A nanobody against a bacterial SAM-dependent methyltransferase

The starting design is a 122-residue nanobody that lays its CDR2 against strands and a neighbouring loop of a bacterial SAM-dependent methyltransferase. All the structures and binding effects described here are computed, and none has been measured.

Target: MTRKPVSAGKSSFDLIDFTVFVNALDLSGPIVLLDMACGAGSYAIEIARQLRESGRVVALDLWEAGIDKLRLRAGSLGLDNIEAAVCDVSRKMPLDDGSVDICLMATVLHDLVEDGTDRETLEEMVRVLKPAGRLAVVEFKKMPGPPGPPEKVRLSAEELNGLLEPFGFVSRNTVALGTATYLSIFQRGQGQQPHLRP

Starting design: QVQLVESGGGSAQPGGSLRLSCAVSGSTRNIFSAGWFRQAPGKQRELVARIGRFLLIGNYADSVKGRFTISRDNGWNTVYLQSNSLKPEDSAVYYCNVVKRDSGDGGRYSYWGQGTQVTVSS

The predicted pose of the binder on its target:
Amino acid sequence: MTRKPVSAGKSSFDLIDFTVFVNALDLSGPIVLLDMACGAGSYAIEIARQLRESGRVVALDLWEAGIDKLRLRAGSLGLDNIEAAVCDVSRKMPLDDGSVDICLMATVLHDLVEDGTDRETLEEMVRVLKPAGRLAVVEFKKMPGPPGPPEKVRLSAEELNGLLEPFGFVSRNTVALGTATYLSIFQRGQGQQPHLRP
Amino acid sequence: QVQLVESGGGSAQPGGSLRLSCAVSGSTRNIFSAGWFRQAPGKQRELVARIGRFLLIGNYADSVKGRFTISRDNGWNTVYLQSNSLKPEDSAVYYCNVVKRDSGDGGRYSYWGQGTQVTVSS
Repeated sequence: MTRKPVSAGKSSFDLIDFTVFVNALDLSGPIVLLDMACGAGSYAIEIARQLRESGRVVALDLWEAGIDKLRLRAGSLGLDNIEAAVCDVSRKMPLDDGSVDICLMATVLHDLVEDGTDRETLEEMVRVLKPAGRLAVVEFKKMPGPPGPPEKVRLSAEELNGLLEPFGFVSRNTVALGTATYLSIFQRGQGQQPHLRP
Repeated sequence: QVQLVESGGGSAQPGGSLRLSCAVSGSTRNIFSAGWFRQAPGKQRELVARIGRFLLIGNYADSVKGRFTISRDNGWNTVYLQSNSLKPEDSAVYYCNVVKRDSGDGGRYSYWGQGTQVTVSS
């Protein structure tokens, strides 16, 4: 099992405008959101607070101590709408096919590309995502750091589109979340052919 | 508006196994969590295992990790606890719990069974 020691315990949540994130993602209605590689759960917690009785968050991460922190914090906040488990998201996730409305990859996809586990992870994400489901990707803008990883491993929105088109995703919206981060939202299309953006 | 009845308790030798069952009757709509708790004499009730609506695996107290497995059917009619490699410190009354959203007021409510005794010889 490949570990992610450099990224373990770190969260980009402090680098985003959460109001912009929530407005762009549109969390209305009864939804199930999967936070893939959630760390200690900063996104999961705040998304669960937005969903309240209308939806649920499933949070998965390889980092056991992070999952423990997430569960403790959810309990102290009275949040009953989070399910968390220790899981390597590049392997089979403990979820049924087509069970999730939104998958979130918050500043993790660049690590998966660097590790060479992005294809397996994206295949498993496609399995659990509903046919009409959405993929939300938060990543660092292609620019010199800090904050964030070295520029050479960052994914531009164009590179992200190219990575995801073979899996049947079409970009629907891309917005800045701050000086260093952006959110891209992809719709899973039925029978659509992959497209590359310039 | 749900009722829970535990079964499968009893006596076991150290290293043995018991399979606890929790029959859930009534309206199972809007159940989103089930769990097993236990209480030994003179101790506070503690969480043993919990399973949610979407994850196929449960989460566990450290004292039972690797030995106990929680599961449920898709309809929430039965919740199970497979208890392997039993130890004397596992002796307790085991309680089933489900958490449900009430469609009337949107509130979240816990429901509890009356418990089943597990006794592991010392």

Numbering runs sequentially along each chain and follows no antibody scheme. Binder Arg53, Phe54 and Leu55 make backbone hydrogen bonds to target Glu83, while the Phe54 and Leu55 side chains cover a largely nonpolar patch around target Val32, Val58 and Leu95. Binder Leu56 and Ile57 continue onto target Pro94. Binder Phe32 in CDR1 and Arg108 in CDR3 both meet target Asp80, and binder Arg101 reaches target Glu53. Each trial edits the best design so far, the incumbent, and is compared with it.

Trial 1. Here N59W/R108T is examined. Binder Asn59 in CDR2 rests against target Arg71, and binder Arg108 lies against target Asp80 in a salt bridge. Predicted binding is diminished by the pair, so the starting design stays. Trp59 only grazes Arg71, and Thr108 is left with a hydrogen bond to Asp80. Both sites lose packing, which may account for the drop, but their shares cannot be separated.

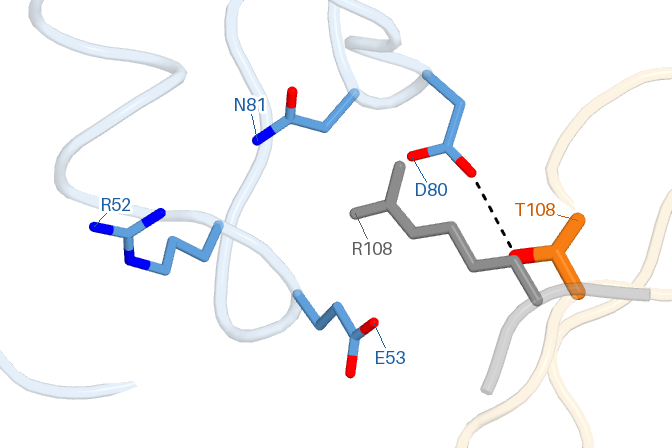
R108T, with the old side chain in gray, the new one in orange, and target Arg52, Glu53, Asp80 and Asn81 in blue. In every panel, a dashed line is a polar contact in that particular model; the description keeps to bonds found in a majority of the models.

Trial 2. R108Y puts an aromatic ring in place of the same arginine, the partner of target Asp80. The binder with this edit is expected to bind far less avidly than the incumbent, and the edit is dropped. The variant has no reliably modelled pose, so there are no new contacts to read. Possibly a broad, rigid ring fits poorly where a flexible chain lay against the aspartate.

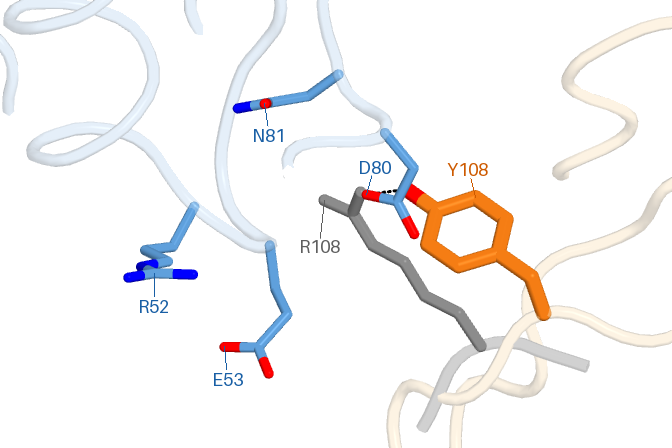
R108Y beside target Arg52, Glu53, Asp80 and Asn81.

Trial 3. F54L changes the CDR2 phenylalanine that covers target Val32, Arg56 and Glu83. My guess from the modelling is that it strengthens binding, and it enters the incumbent. Leu54 keeps those contacts and the backbone hydrogen bond to Glu83, and now also reaches target Val58. A branched aliphatic side chain probably settles between the valines better than a flat ring does. The gain comes even though binder Arg53 now lies near the like charge of target Arg56.

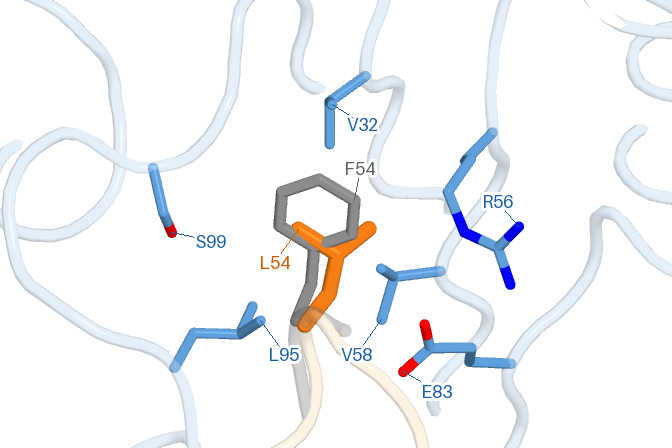
F54L among target Val32, Arg56, Val58, Glu83, Leu95 and Ser99.

Trial 4. N30G/F32V/G52P spans CDR1 and CDR2. Binder Asn30 has no lasting contact, Phe32 leans on target Arg56 and Asp80, and Gly52 just brushes target Glu83. Predicted binding improves over the incumbent, and all three edits are carried forward. Pro52 now sits against Glu83, binder Val32 only skims Arg56 and Glu83, and Gly30 remains free. Elsewhere, framework Arg72 gains a salt bridge to target Asp96, and binder Arg53 no longer crowds target Arg56. Binder Ile57 and Asn59 lose their packing against target Ala85 and Arg71, respectively. Proline may help by adding surface and stiffening the start of the binding segment, though no single edit can take the credit.

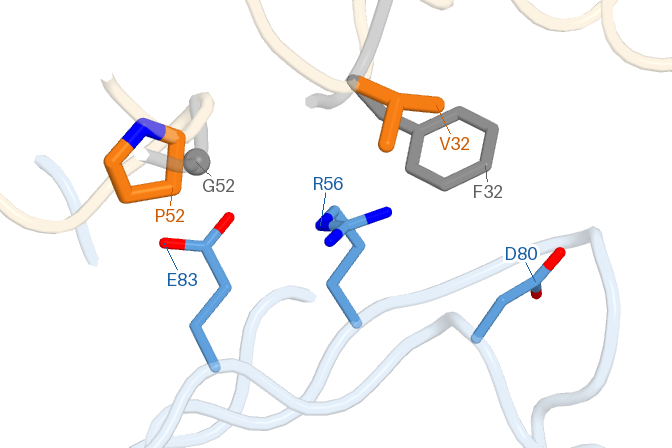
F32V and G52P with target Arg56, Asp80 and Glu83.

Trial 5. V32T/L55F/L56N alters the lightly engaged binder Val32 and two CDR2 leucines. Leu55 nestles among target Val58, Glu83, Ala84 and Leu95. Leu56 lies along target Pro94, Leu95 and Asp96, with a hydrogen bond between its backbone and that of Pro94. Checked in silico, this looks like a large downgrade, and the incumbent stands. No dependable pose emerges. Enlarging one leucine and making the next polar plausibly spoils the nonpolar fit, but the edits cannot be judged separately.

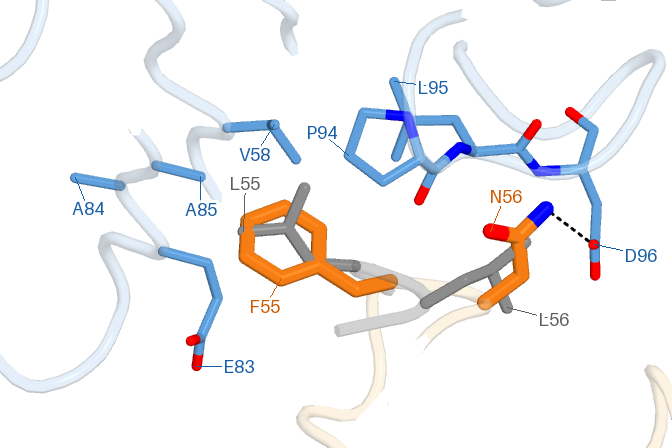
L55F and L56N with target Val58, Glu83, Ala84, Ala85, Pro94, Leu95 and Asp96.

Trial 6. L55W changes only the binder leucine seated among target Val58, Glu83, Ala84 and Leu95. Following this edit, the target is predicted to be bound far worse than by the incumbent, so leucine stays. The variant cannot be placed with any certainty. Tryptophan is hydrophobic too, so the likely trouble is the size and shape of its indole ring.

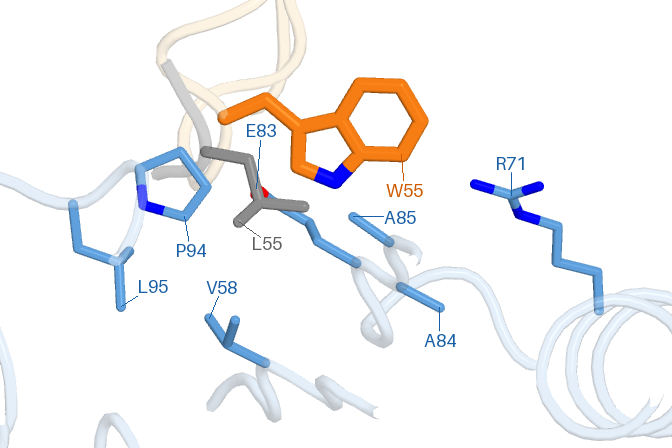
L55W laid onto the earlier design's pose, near target Val58, Arg71, Glu83, Ala84 and Leu95.

Trial 7. Here L56F is examined, at the binder leucine that lines target Pro94, Leu95 and Asp96. Computed binding is diminished by it, and it is not kept. Phe56 touches the same residues and preserves the backbone hydrogen bond to Pro94, so the contacts do not explain the loss. The ring may simply follow the contour of this loop less well.

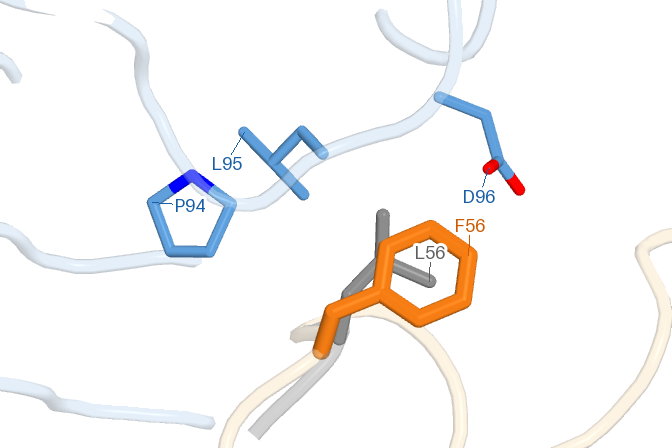
L56F against target Pro94, Leu95 and Asp96.

Trial 8. R108L/Y109E edits CDR3, where Arg108 is paired with target Asp80 and Tyr109 has no stable partner on the target. In the model, this binder should bind more avidly than the incumbent, and it takes over. Leu108 still lies against Asp80 without the salt bridge, Glu109 makes no regular contact, and binder Arg101 stops packing against target Glu53. A positive charge at 108 therefore seems dispensable, at least alongside Glu109. Leucine may supply aliphatic packing that threonine is too short and tyrosine too bulky to match. The contacts do not explain the gain itself, which could come from either edit.

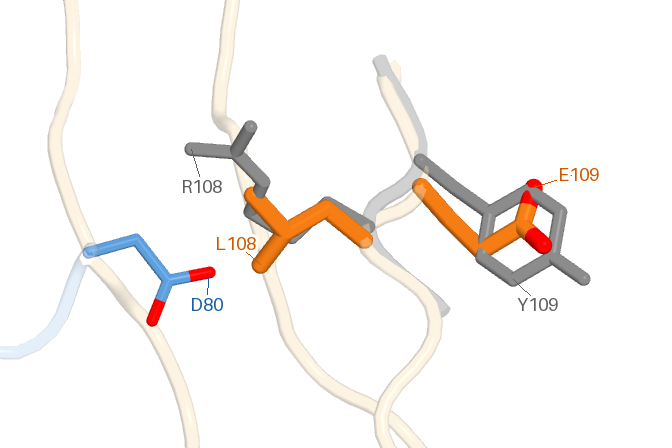
R108L and Y109E with target Asp80.

Trial 9. L55A trims the binder leucine that contacts target Val58, Glu83, Ala84 and Leu95 to a methyl group. My reading of the prediction is that it greatly weakens binding, and the incumbent is retained. The model finds no convincing pose. Alanine presumably leaves the nonpolar site underfilled. Taken with tryptophan, this suggests a site that needs about the volume of leucine.

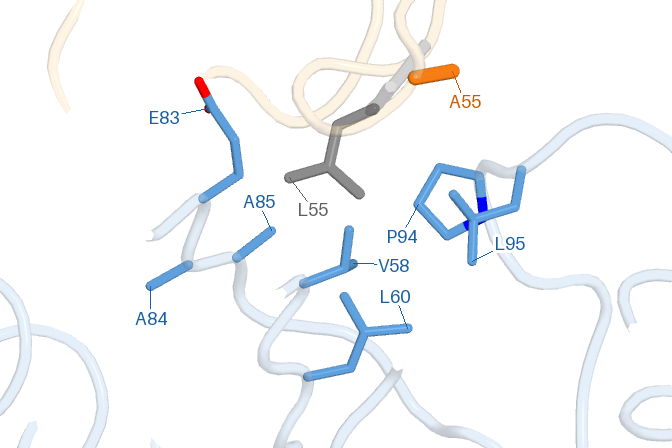
L55A with target Val58, Leu60, Glu83, Ala84, Ala85, Pro94 and Leu95.

Trial 10. R29S removes a CDR1 arginine that has no persistent contact with the target. Predicted binding holds about steady versus the incumbent, which remains in place. Ser29 is no more engaged than the arginine, so length and charge probably matter little here.

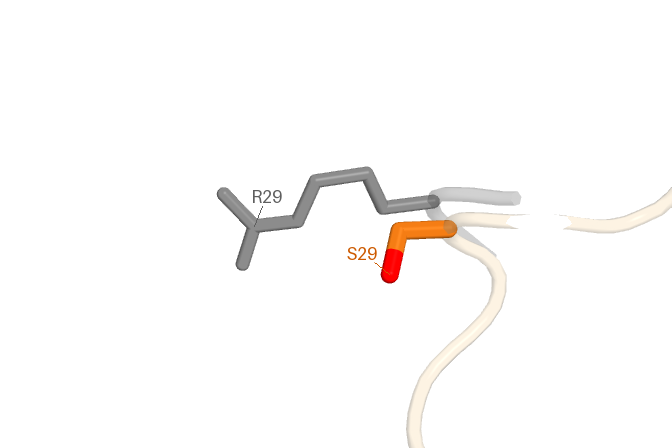
R29S, with no target residue near enough to be drawn.

Trial 11. L55G/L108F removes the binder side chain facing target Val58, Glu83, Ala84 and Leu95, and swaps the leucine on target Asp80 for a ring. Checked in silico, the pair looks like a severe downgrade and is discarded. No trustworthy pose is found. Either edit could be responsible: glycine would empty the site at 55 even more than alanine, and phenylalanine at 108 resembles the earlier tyrosine.

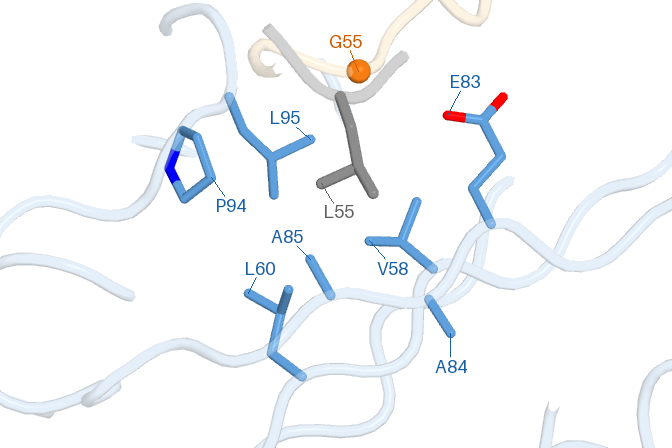
L55G laid onto the earlier design's pose, near target Val58, Leu60, Glu83, Ala84 and Leu95.

Trial 12. P52H/L55F/L56K replaces the binder proline on target Glu83, the leucine beside target Val58, and the leucine along target Pro94 to Asp96. Following these edits, the target is expected to be bound much worse than by the incumbent, and none is adopted. The pose is too uncertain to show whether Lys56 reaches Asp96. Larger rings at 52 and 55 and a charge at 56 could each disturb the close fit of CDR2.

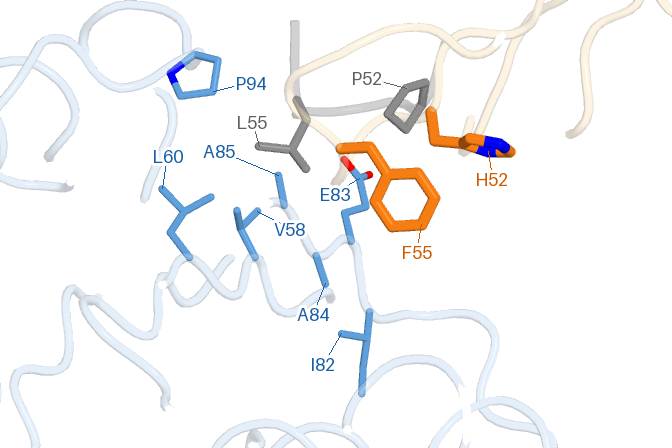
L55F and P52H laid onto the earlier design's pose, near target Val58, Leu60, Ile82, Glu83 and Pro94.

Trial 13. Here V32Q/P52N is examined. Binder Val32 lightly touches target Arg56, Asp80 and Glu83, and binder Pro52 rests on Glu83. Predicted binding is sharply diminished, leaving the incumbent unchanged. The pose becomes unreliable even though all the CDR2 leucines are intact. Losing the backbone restraint of proline is a plausible cause, although the longer, polar Gln32 could also interfere.

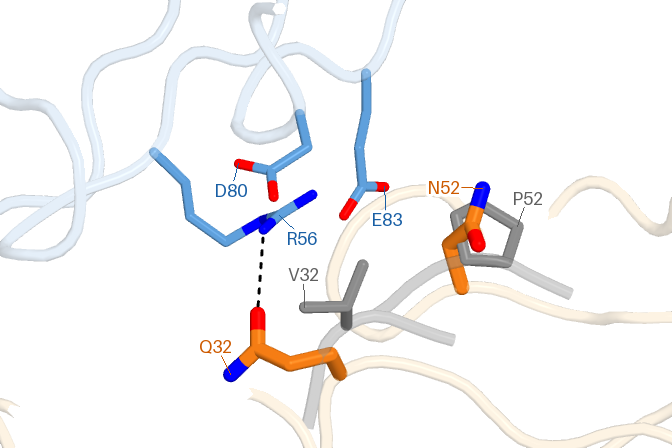
V32Q and P52N with target Arg56, Asp80 and Glu83.

Trial 14. P52N/L54R/L55K changes three binder residues that contact target Glu83, including both leucines on target Val58. My guess from the computation is that this weakens binding a great deal, and the incumbent stays. There is no credible pose to inspect. Positive side chains might seem suited to Glu83, but the hydrogen bonds to it involve backbone, and the leucine side chains cover nonpolar surface. Burying charges there, close to target Arg56, is probably costly, and the loss of proline may add to that.

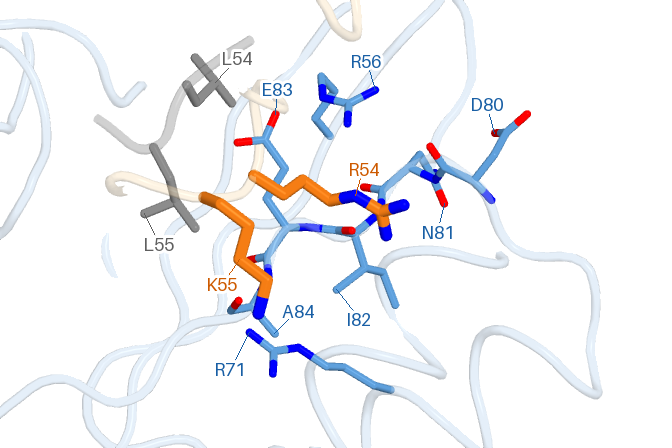
L54R and L55K laid onto the earlier design's pose, near target Arg56, Arg71, Asp80, Glu83 and Ala84.

Trial 15. A34G/K100T changes Ala34 in CDR1 and Lys100 in CDR3, neither of which consistently touches the target. Modelled binding holds roughly level with the incumbent, and the edits are not carried forward. Gly34 and Thr100 also stay off the target, which probably explains the indifference. Binder Arg101 regains its packing against target Glu53, with no evident net benefit.

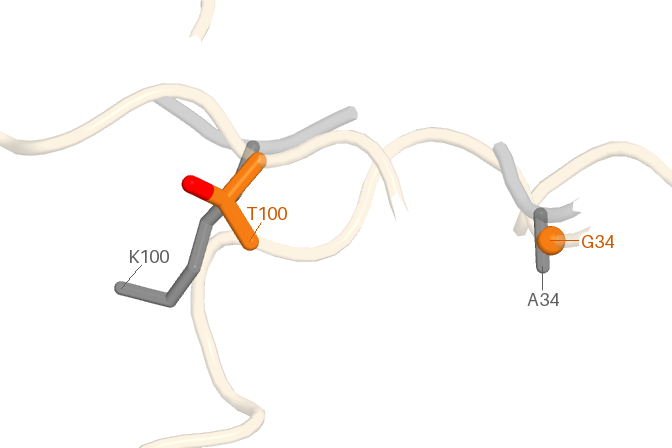
A34G and K100T, with no target residue close enough to be drawn.

The best design is the one from trial 8, which carries N30G/F32V/G52P/F54L/R108L/Y109E. It is predicted to bind far better than the starting design, and its interface is modelled with confidence.

Final design: QVQLVESGGGSAQPGGSLRLSCAVSGSTRGIVSAGWFRQAPGKQRELVARIPRLLLIGNYADSVKGRFTISRDNGWNTVYLQSNSLKPEDSAVYYCNVVKRDSGDGGLESYWGQGTQVTVSS

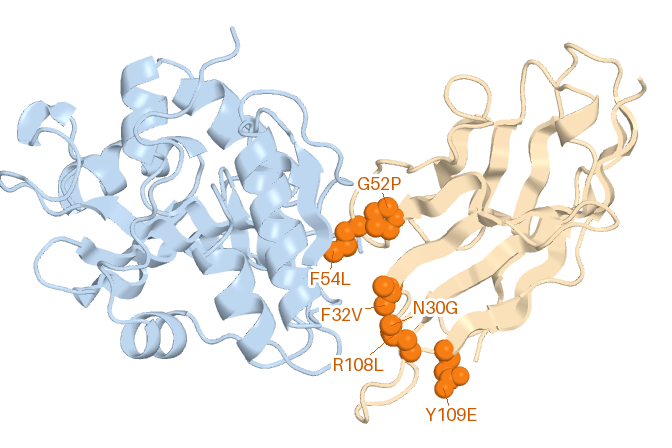
The whole final complex, with the target in pale blue, the binder in pale orange, and side chains that differ from the start as orange spheres.

The predictions favor a binder whose CDR2 carries the interface, with backbone hydrogen bonds from positions 53 to 55 to target Glu83 and from 56 to target Pro94. That segment does best with medium-sized aliphatic side chains. Leucine is preferred to phenylalanine at 54, over target Val32 and Val58, and at 56, along target Pro94 to Asp96. Binder Leu55 looks especially demanding, since both a much larger and a much smaller side chain fare very poorly on their own. Proline at 52 and valine at 32 belong to the favored combination, though neither is tested alone.

Around this core, the favored design pairs binder Arg72 with target Asp96 and binder Arg101 with target Asp80. Binder Asn74 also rests on Asp96, Ile57 on Pro94, and Leu108 on Asp80. Binder positions 29, 34 and 100 appear tolerant of the changes tried. The predictions argue against aromatic rings at 54 to 56 or at 108 and against shrinking 55. With less certainty, because those edits come in groups, they also argue against replacing Pro52 or putting polar or charged side chains into the run of leucines.